Engineer: The target is the universal stress protein UspA from Eggerthellaceae. Which site are we looking at?

Analyst: A surface where helices flank a leucine-rich strand. The structures and binding outcomes here are all computed, with nothing measured in an assay.

Engineer: The target sequence is: MAVNTMLVAYDESEGAARALDMAASLAETNPQAHIDIVYVVPIPMLDEQQMVNFREILDMMLSDGEELLAEAGQRMGEDVAARTDSLLLTGTSPATEILKLIDQRDYDLVIVGNRGLSGLKEYMGSVSHKVLHGSSVPVLIAK

The starting nanobody is: DVQLQASGGGSVQAGGSLRLSCVASQNISGIDMLGWYRQVPGSQRERVALIFNGLTFYAGSVEGRFTISRDNAKNSIYLQMNNLKPEDSAVYYCRAQSYGNYWGQGTQVTVSS

Predicted structure:
């Protein structure tokens, strides 16, 4: 059975970059493979008035997320990039949004990094930990 | 899986107007992020306009001239483009994104001076 649909949980960390490289390597050996790269912009729960008040910051955060995903797509070779999609999600809990995405799509494999932004090499980041334990789909931890 | 069909492009003189339409194959009322992007050959796609949670955002180069809107009853996204400039010439792509990422096929806008 081939791995045909992969989700990469991406962020600015080294672990996320390794997760993306691993997905790309798997896709290079399987022409039917598709990759979704997801980044979750951590936006707190805001009411309508707060969203207006923080409009410029929200625009910057959304734009930065789009640029991050565009850069991730550019790491791919042309063939793999053509089979890769970028998903920008928002929410107060990145792990929760990733788990919701997993439940709504038919992924064969989810790939996450083993470190968060804290830089602690020996500890799995909180997003990766929650995805590993909450996923209904096999999870590969890129170390 | 949502399919998006973009239309409304064409050729227009500078100062003119065009209205782009994008029809979705499914209900878009629950989609949090809807947008229009444009691309000229040799460049990356740039975001032109975005609807996010009821707020609209515009690239600085089009603010005050372009208006994004949605009509949930028609499953449609629109881009009204006024006071068009030659710099606005590009292929315009609509986008819908929630737990899926869906792009329209693009519609060419050409603005002559």
């Amino acid at each position: 059975m081939a791995v045909n649909t992969m989700l990469v949980a991406y962020d600015e960390s080294e672990g996320a970059a390794r997760a993306l490289d691993m997905a790309a390597s798997l896709a290079e050996t399987n022409p039917q493979a598709h990759i979704d790269i997801v980044y979750v912009v951590p936006i707190p729960m805001l009411d309508e008035q707060q969203m207006v008040n923080f409009r410029e910051i929200l625009d910057m955060m959304l734009s930065d997320g789009e640029e991050l995903l565009a850069e991730a797509g550019q790491r791919m070779g042309e063939d793999v990039a053509a089979r890769t999609d970028s998903l920008l999600l928002t929410g107060t809990s990145p792990a929760t949004e990733i788990l919701k995405l997993i439940d709504q799509r038919d992924y064969d494999l989810v790939i996450v990094g083993n470190r968060g932004l804290s830089g602690l090499k020996e500890y799995m980041g909180s997003v990766s930990h929650k995805v590993l334990h909450g996923s209904s789909v096999p999870v590969l931890i890129a170390k | 899986d949502v399919q998006l069909q973009a239309s409304g492009g064409g050729s227009v003189q500078a100062g003119g107007s065009l209205r782009l339409s994008c029809v979705a194959s499914q209900n878009i009322s629950g989609i949090d992020m809807l947008g229009w992007y444009r691309q000229v050959p040799g460049s990356q796609r740039e975001r032109v306009a975005l609807i996010f949670n009821g707020l609209t955002f515009y690239a600085g180069s089009v603010e005050g001239r372009f208006t994004i809107s949605r009509d949930n009853a028609k499953n449609s996204i629109y881009l009204q483009m006024n006071n068009l400039k030659p710099e606005d010439s590009a292929v315009y792509y609509c986008r819908a994104q929630s737990y899926g990422n869906y792009w329209g096929q693009g519609t060419q806008v050409t603005v002559s001076s």

Numbering is sequential along each chain, not by antibody convention. The first mutant changes nanobody methionine 33 to glutamine in CDR1 and asparagine 53 to leucine in CDR2. The originals touch target Leu88 and Met51, respectively. Does it gain or lose affinity?

Analyst: Neither; predicted affinity is about unchanged. Gln33 trades packing for a hydrogen bond to the target's Leu88 backbone, and Leu53 still meets Met51. The start remains our working design, the base for each mutant.

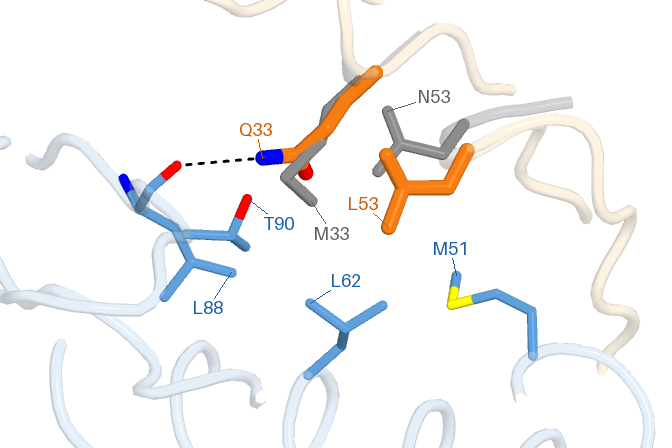
Methionine 33 to glutamine and asparagine 53 to leucine, old side chains gray and new orange, with target Met51, Leu62, Leu88 and Thr90 in blue. The close-ups each come from a single predicted structure, whose polar contacts are dashed; a bond that most other predictions lack is treated as absent in the text.

Engineer: Does methionine 33 to glutamine make it stickier alongside glycine 100 to alanine? That CDR3 glycine grazes target Leu87 and Arg105.

Analyst: No, about equally sticky in the predictions. Gln33 makes the same bond, and alanine seems too small to add much contact.

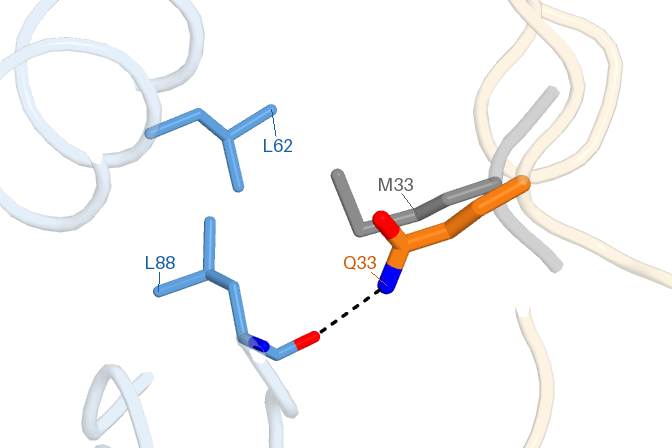
Methionine 33 to glutamine, with target Leu62 and Leu88.

Engineer: Would combining asparagine 53 to leucine with glycine 100 to alanine be a step backward?

Analyst: No, the prediction is more like standing still. Both positions keep their old partners, which may be why.

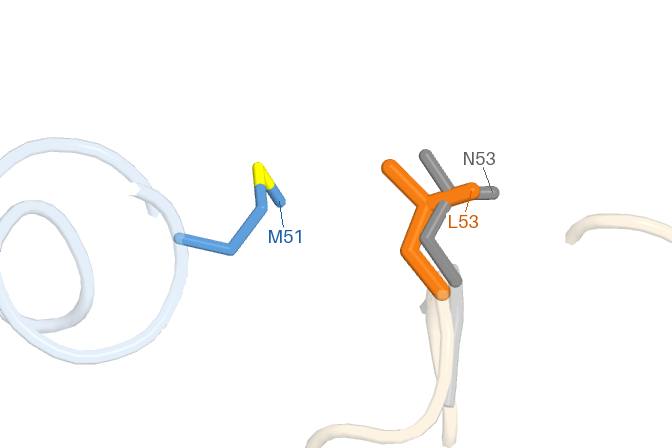
Asparagine 53 to leucine, with target Met51.

Engineer: Take methionine 33 to leucine with threonine 56 to glutamine. That CDR2 threonine's backbone hydrogen-bonds to target Arg55. Is affinity gained or lost?

Analyst: Predicted affinity falls sharply. No reliable binding arrangement emerges, so contacts cannot tell us which replacement is responsible.

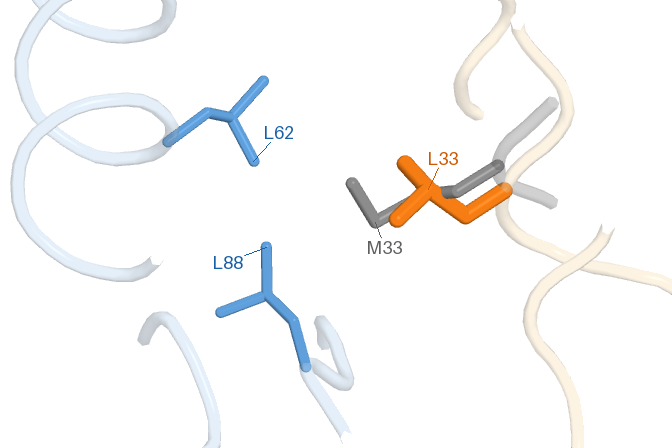
Methionine 33 to leucine, with target Leu62 and Leu88.

Engineer: Do asparagine 53 to arginine, beside target Met51, and glycine 100 to valine, near target Arg105, make it stickier?

Analyst: Yes, it is predicted to be stickier, and this becomes the working design. Arg53 keeps the Met51 contact, while Val100 rests against Arg105. Valine may fill space that glycine leaves empty, though either replacement could be helping.

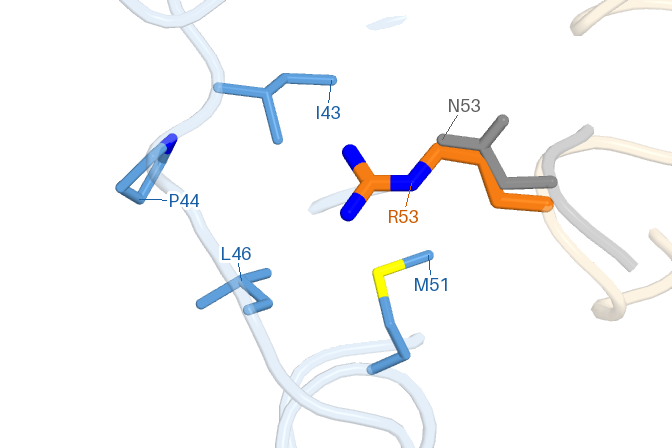
Asparagine 53 to arginine, with target Ile43, Pro44, Leu46 and Met51.

Engineer: Would leucine 50 to threonine with tyrosine 99 to lysine be a step backward? Leu50 in CDR2 brushes target Leu62. Tyr99 in CDR3 lies against target Leu89, Lys100, Leu101 and Gln104, and hydrogen-bonds to Glu97.

Analyst: Yes, modelled binding worsens greatly. Thr50 has no stable partner, Lys99 keeps only Gln104, and framework Arg47 loses its bonds to target Ser63 and Glu66. A flexible, charged chain is probably a poor substitute for the ring.

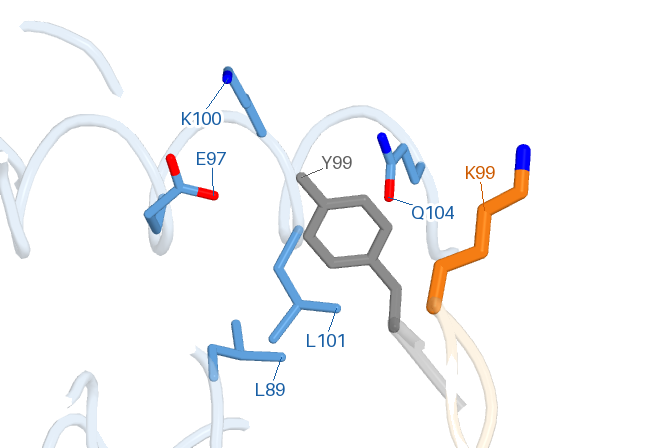
Tyrosine 99 to lysine, with target Leu89, Glu97, Lys100, Leu101 and Gln104.

Engineer: Tell me whether leucine 55 to phenylalanine with valine 100 to leucine gains or loses affinity. Leu55 in CDR2 touches target Met51 and Val52, and Val100 touches Arg105.

Analyst: It loses much of its predicted affinity. Yet those contacts persist, and Phe55 also reaches target Glu48, so the contacts don't explain the drop.

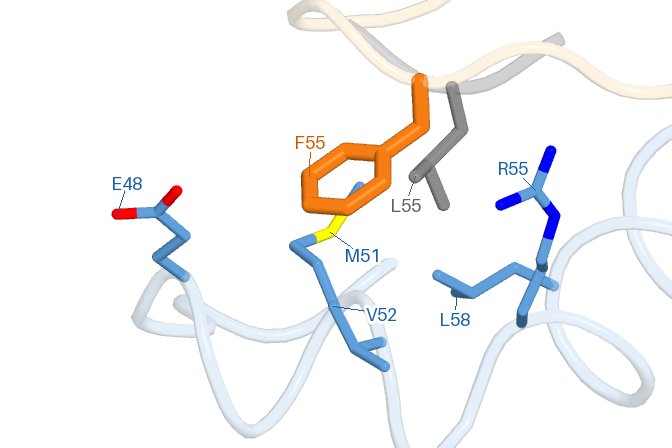
Leucine 55 to phenylalanine, with target Glu48, Met51, Val52, Arg55 and Leu58.

Engineer: Is leucine 55 to phenylalanine stickier than the working design when paired with methionine 33 to tryptophan, beside target Leu88?

Analyst: No, about equally sticky as modelled. Trp33 spreads across target Leu62, Glu66 and Leu88, perhaps offset by binder Phe52 and Arg53 leaving Met51. Tolerance of Phe55 here casts suspicion on Leu100 in the previous mutant, without proving it.

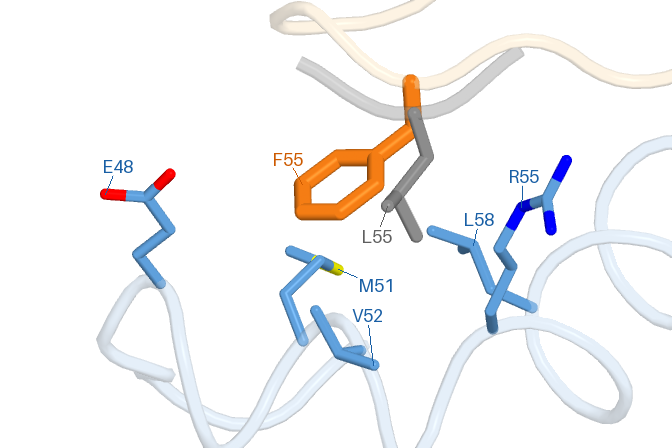
Leucine 55 to phenylalanine, beside target Glu48, Met51, Val52, Arg55 and Leu58.

Engineer: Would arginine 53 to serine with tyrosine 99 to phenylalanine set us back? The arginine touches target Met51, and the tyrosine bonds to Glu97.

Analyst: Yes, predicted binding worsens. Ser53 hardly reaches Met51. Phe99 preserves the ring's packing but lacks the hydroxyl for Glu97. Either loss could matter.

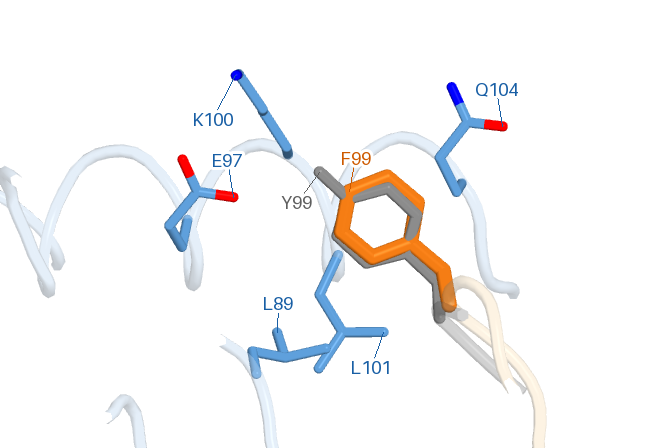
Tyrosine 99 to phenylalanine, with target Leu89, Glu97, Lys100, Leu101 and Gln104.

Engineer: Does phenylalanine 52 to tyrosine with tyrosine 99 to lysine gain or lose affinity? Phe52 in CDR2 sits among target Ile43, Met51, Leu62 and Thr90.

Analyst: A large loss is predicted, with no dependable placement on the target. A hydroxyl may suit that mostly nonpolar patch poorly, but Lys99 appears in another heavy loss and could be enough by itself.

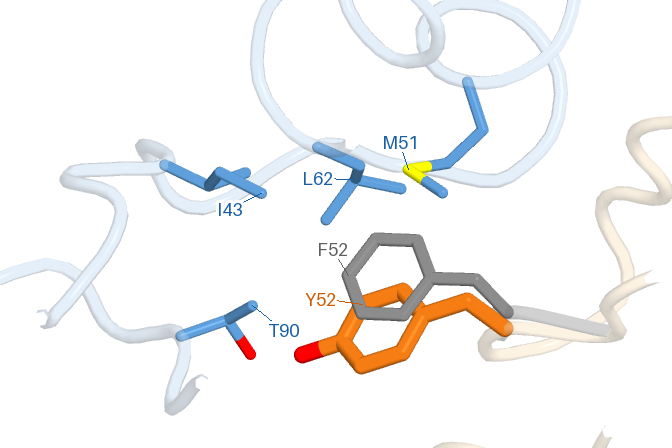
Phenylalanine 52 to tyrosine, laid onto the earlier design's pose, with target Ile43, Met51, Leu62 and Thr90.

Engineer: Does tyrosine 99 to methionine, removing the ring beside target Leu89, make it stickier together with leucine 55 to phenylalanine?

Analyst: No, it is expected to be less sticky. Phe55 keeps the leucine's partners, but Met99 holds only target Lys100 and Leu101, and binder Arg53 leaves Met51. Hydrophobicity alone seems unable to replace tyrosine's breadth and hydrogen bond.

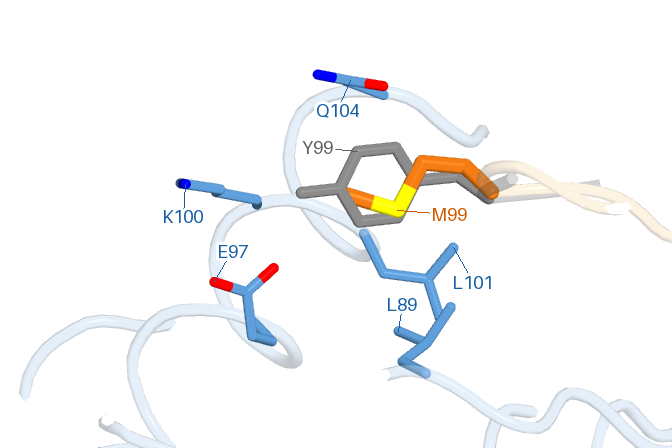
Tyrosine 99 to methionine, with target Leu89, Glu97, Lys100, Leu101 and Gln104.

Engineer: Would arginine 95 to asparagine with asparagine 101 to valine, both in CDR3, be a step backward? Arg95 forms a salt bridge with target Glu66. Asn101 bonds to the target's Ser86 backbone and touches Leu87.

Analyst: Yes, computed binding is far worse, and the complex's geometry is uncertain. Removing both polar anchors together is a plausible cause.

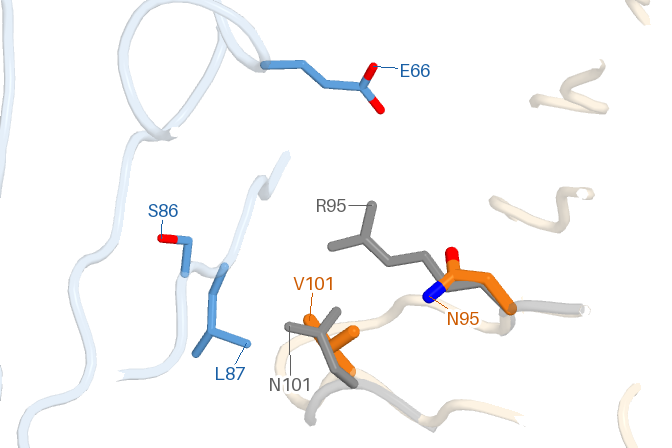
Arginine 95 to asparagine and asparagine 101 to valine, laid onto the earlier design's pose, with target Glu66, Ser86 and Leu87.

Engineer: Tell me how affinity moves with phenylalanine 57 to leucine and asparagine 101 to tyrosine. Phe57 in CDR2 covers target Arg55, Leu58, Asp59 and Leu62.

Analyst: It loses predicted affinity. Leu57 misses both helix leucines, while Tyr101 touches target Leu87 and Leu88 but makes no Ser86 bond. Reduced coverage of the helix may contribute.

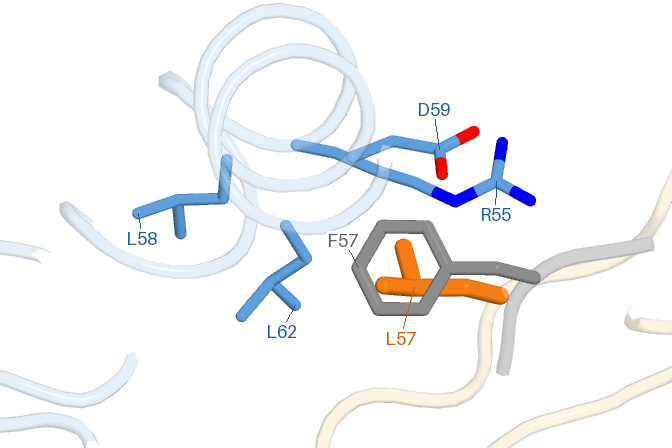
Phenylalanine 57 to leucine, with target Arg55, Leu58, Asp59 and Leu62.

Engineer: Do methionine 33 to glutamine and asparagine 101 to serine make it stickier? Both originals contact the target's strand, from Ser86 to Leu88.

Analyst: Yes, stickier by prediction, and both join the working design. Gln33 bonds to the Leu88 backbone, and binder Arg53 gains a bond to the target's Leu46 backbone. These may outweigh Ser101 merely skimming Leu87 and binder Arg47 releasing target Asp59 and Ser63. Earlier Gln33 mutants show no gain, so it cannot take sole credit.

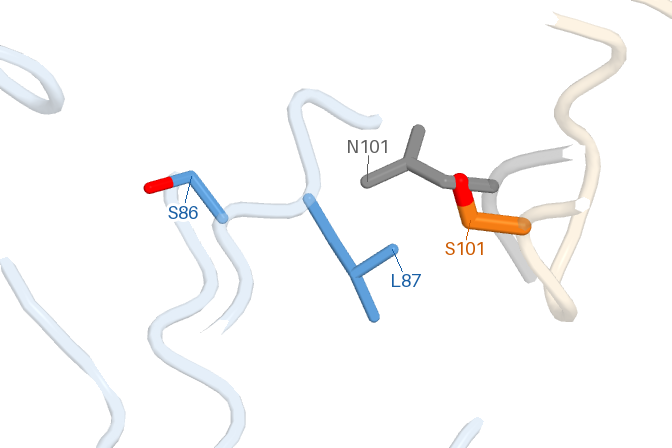
Asparagine 101 to serine, with target Ser86 and Leu87.

Engineer: Would glutamine 33 to arginine with arginine 53 to glutamate, at those backbone-bonding positions, be a step backward?

Analyst: Yes, a large one in predicted binding. Arg33 keeps the Leu88 bond, while Glu53 touches target Met51 but loses Leu46. Glutamate cannot donate a hydrogen bond as arginine does, which may matter, as may the altered charges.

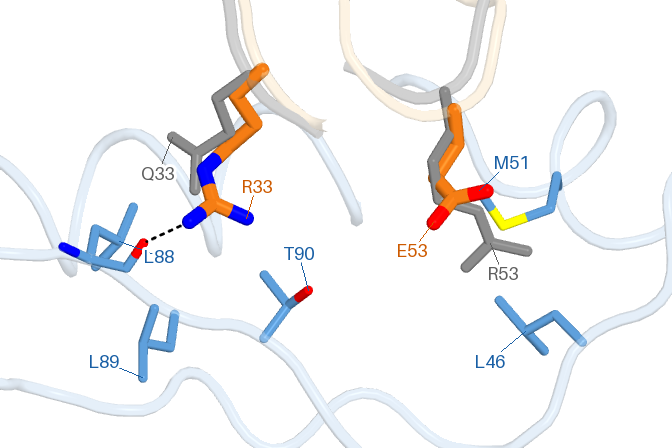
Glutamine 33 to arginine and arginine 53 to glutamate, with target Leu46, Met51, Leu88, Leu89 and Thr90.

Engineer: Does threonine 56 to valine with arginine 95 to glutamine gain or lose affinity? Thr56 bonds through its backbone to target Arg55, and Arg95 now bonds to the target's Ser86 backbone.

Analyst: Predicted affinity drops steeply, with no trustworthy fit. Both mutants replacing Arg95 fare this way, but so do both replacing Thr56, so either residue could be important.

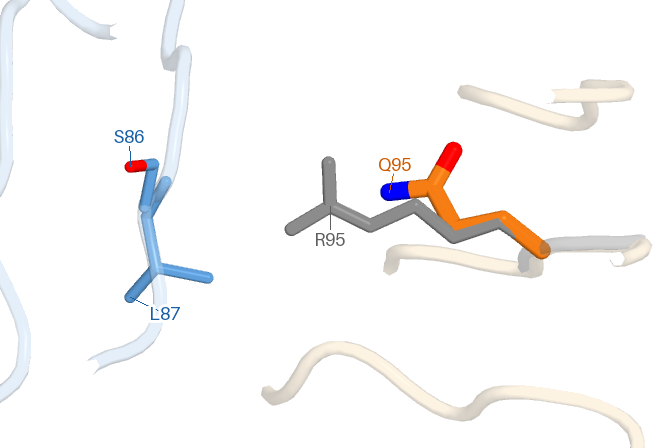
Arginine 95 to glutamine, laid onto the earlier design's pose, with target Ser86 and Leu87.

Engineer: Which design comes out best?

Analyst: The one carrying Gln33, Arg53, Val100 and Ser101. It is predicted to bind far better than the start, with moderate confidence in its interface. Its sequence is: DVQLQASGGGSVQAGGSLRLSCVASQNISGIDQLGWYRQVPGSQRERVALIFRGLTFYAGSVEGRFTISRDNAKNSIYLQMNNLKPEDSAVYYCRAQSYVSYWGQGTQVTVSS

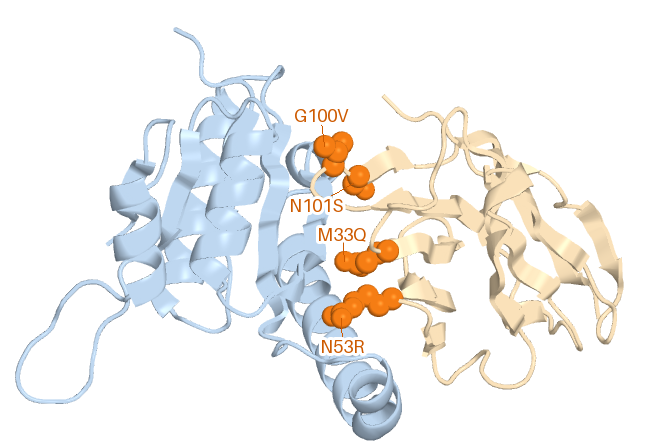
The final complex, target pale blue and binder pale orange, with side chains that differ from the start as orange spheres.

Engineer: What does this target want from a binder?

Analyst: The predictions favor aromatic packing: Phe52 in the target's Ile43 and Met51 patch, Phe57 along the helix leucines, and Tyr99 with its ring on Leu89 and its hydroxyl toward Glu97. They also favor hydrogen bonds to the target's backbone, from binder Gln33 and Gln97 to Leu88, Arg95 to Ser86, and Arg53 to Leu46. Framework Tyr37 and Arg47 meet the target's acidic Glu66, and compact residues suit binder positions 100 and 101.

They argue against replacing Tyr99, Arg95 or Thr56, shrinking Phe57, or placing glutamate at 53 or leucine at 100. Every replacement comes paired with another, so each preference remains an inference.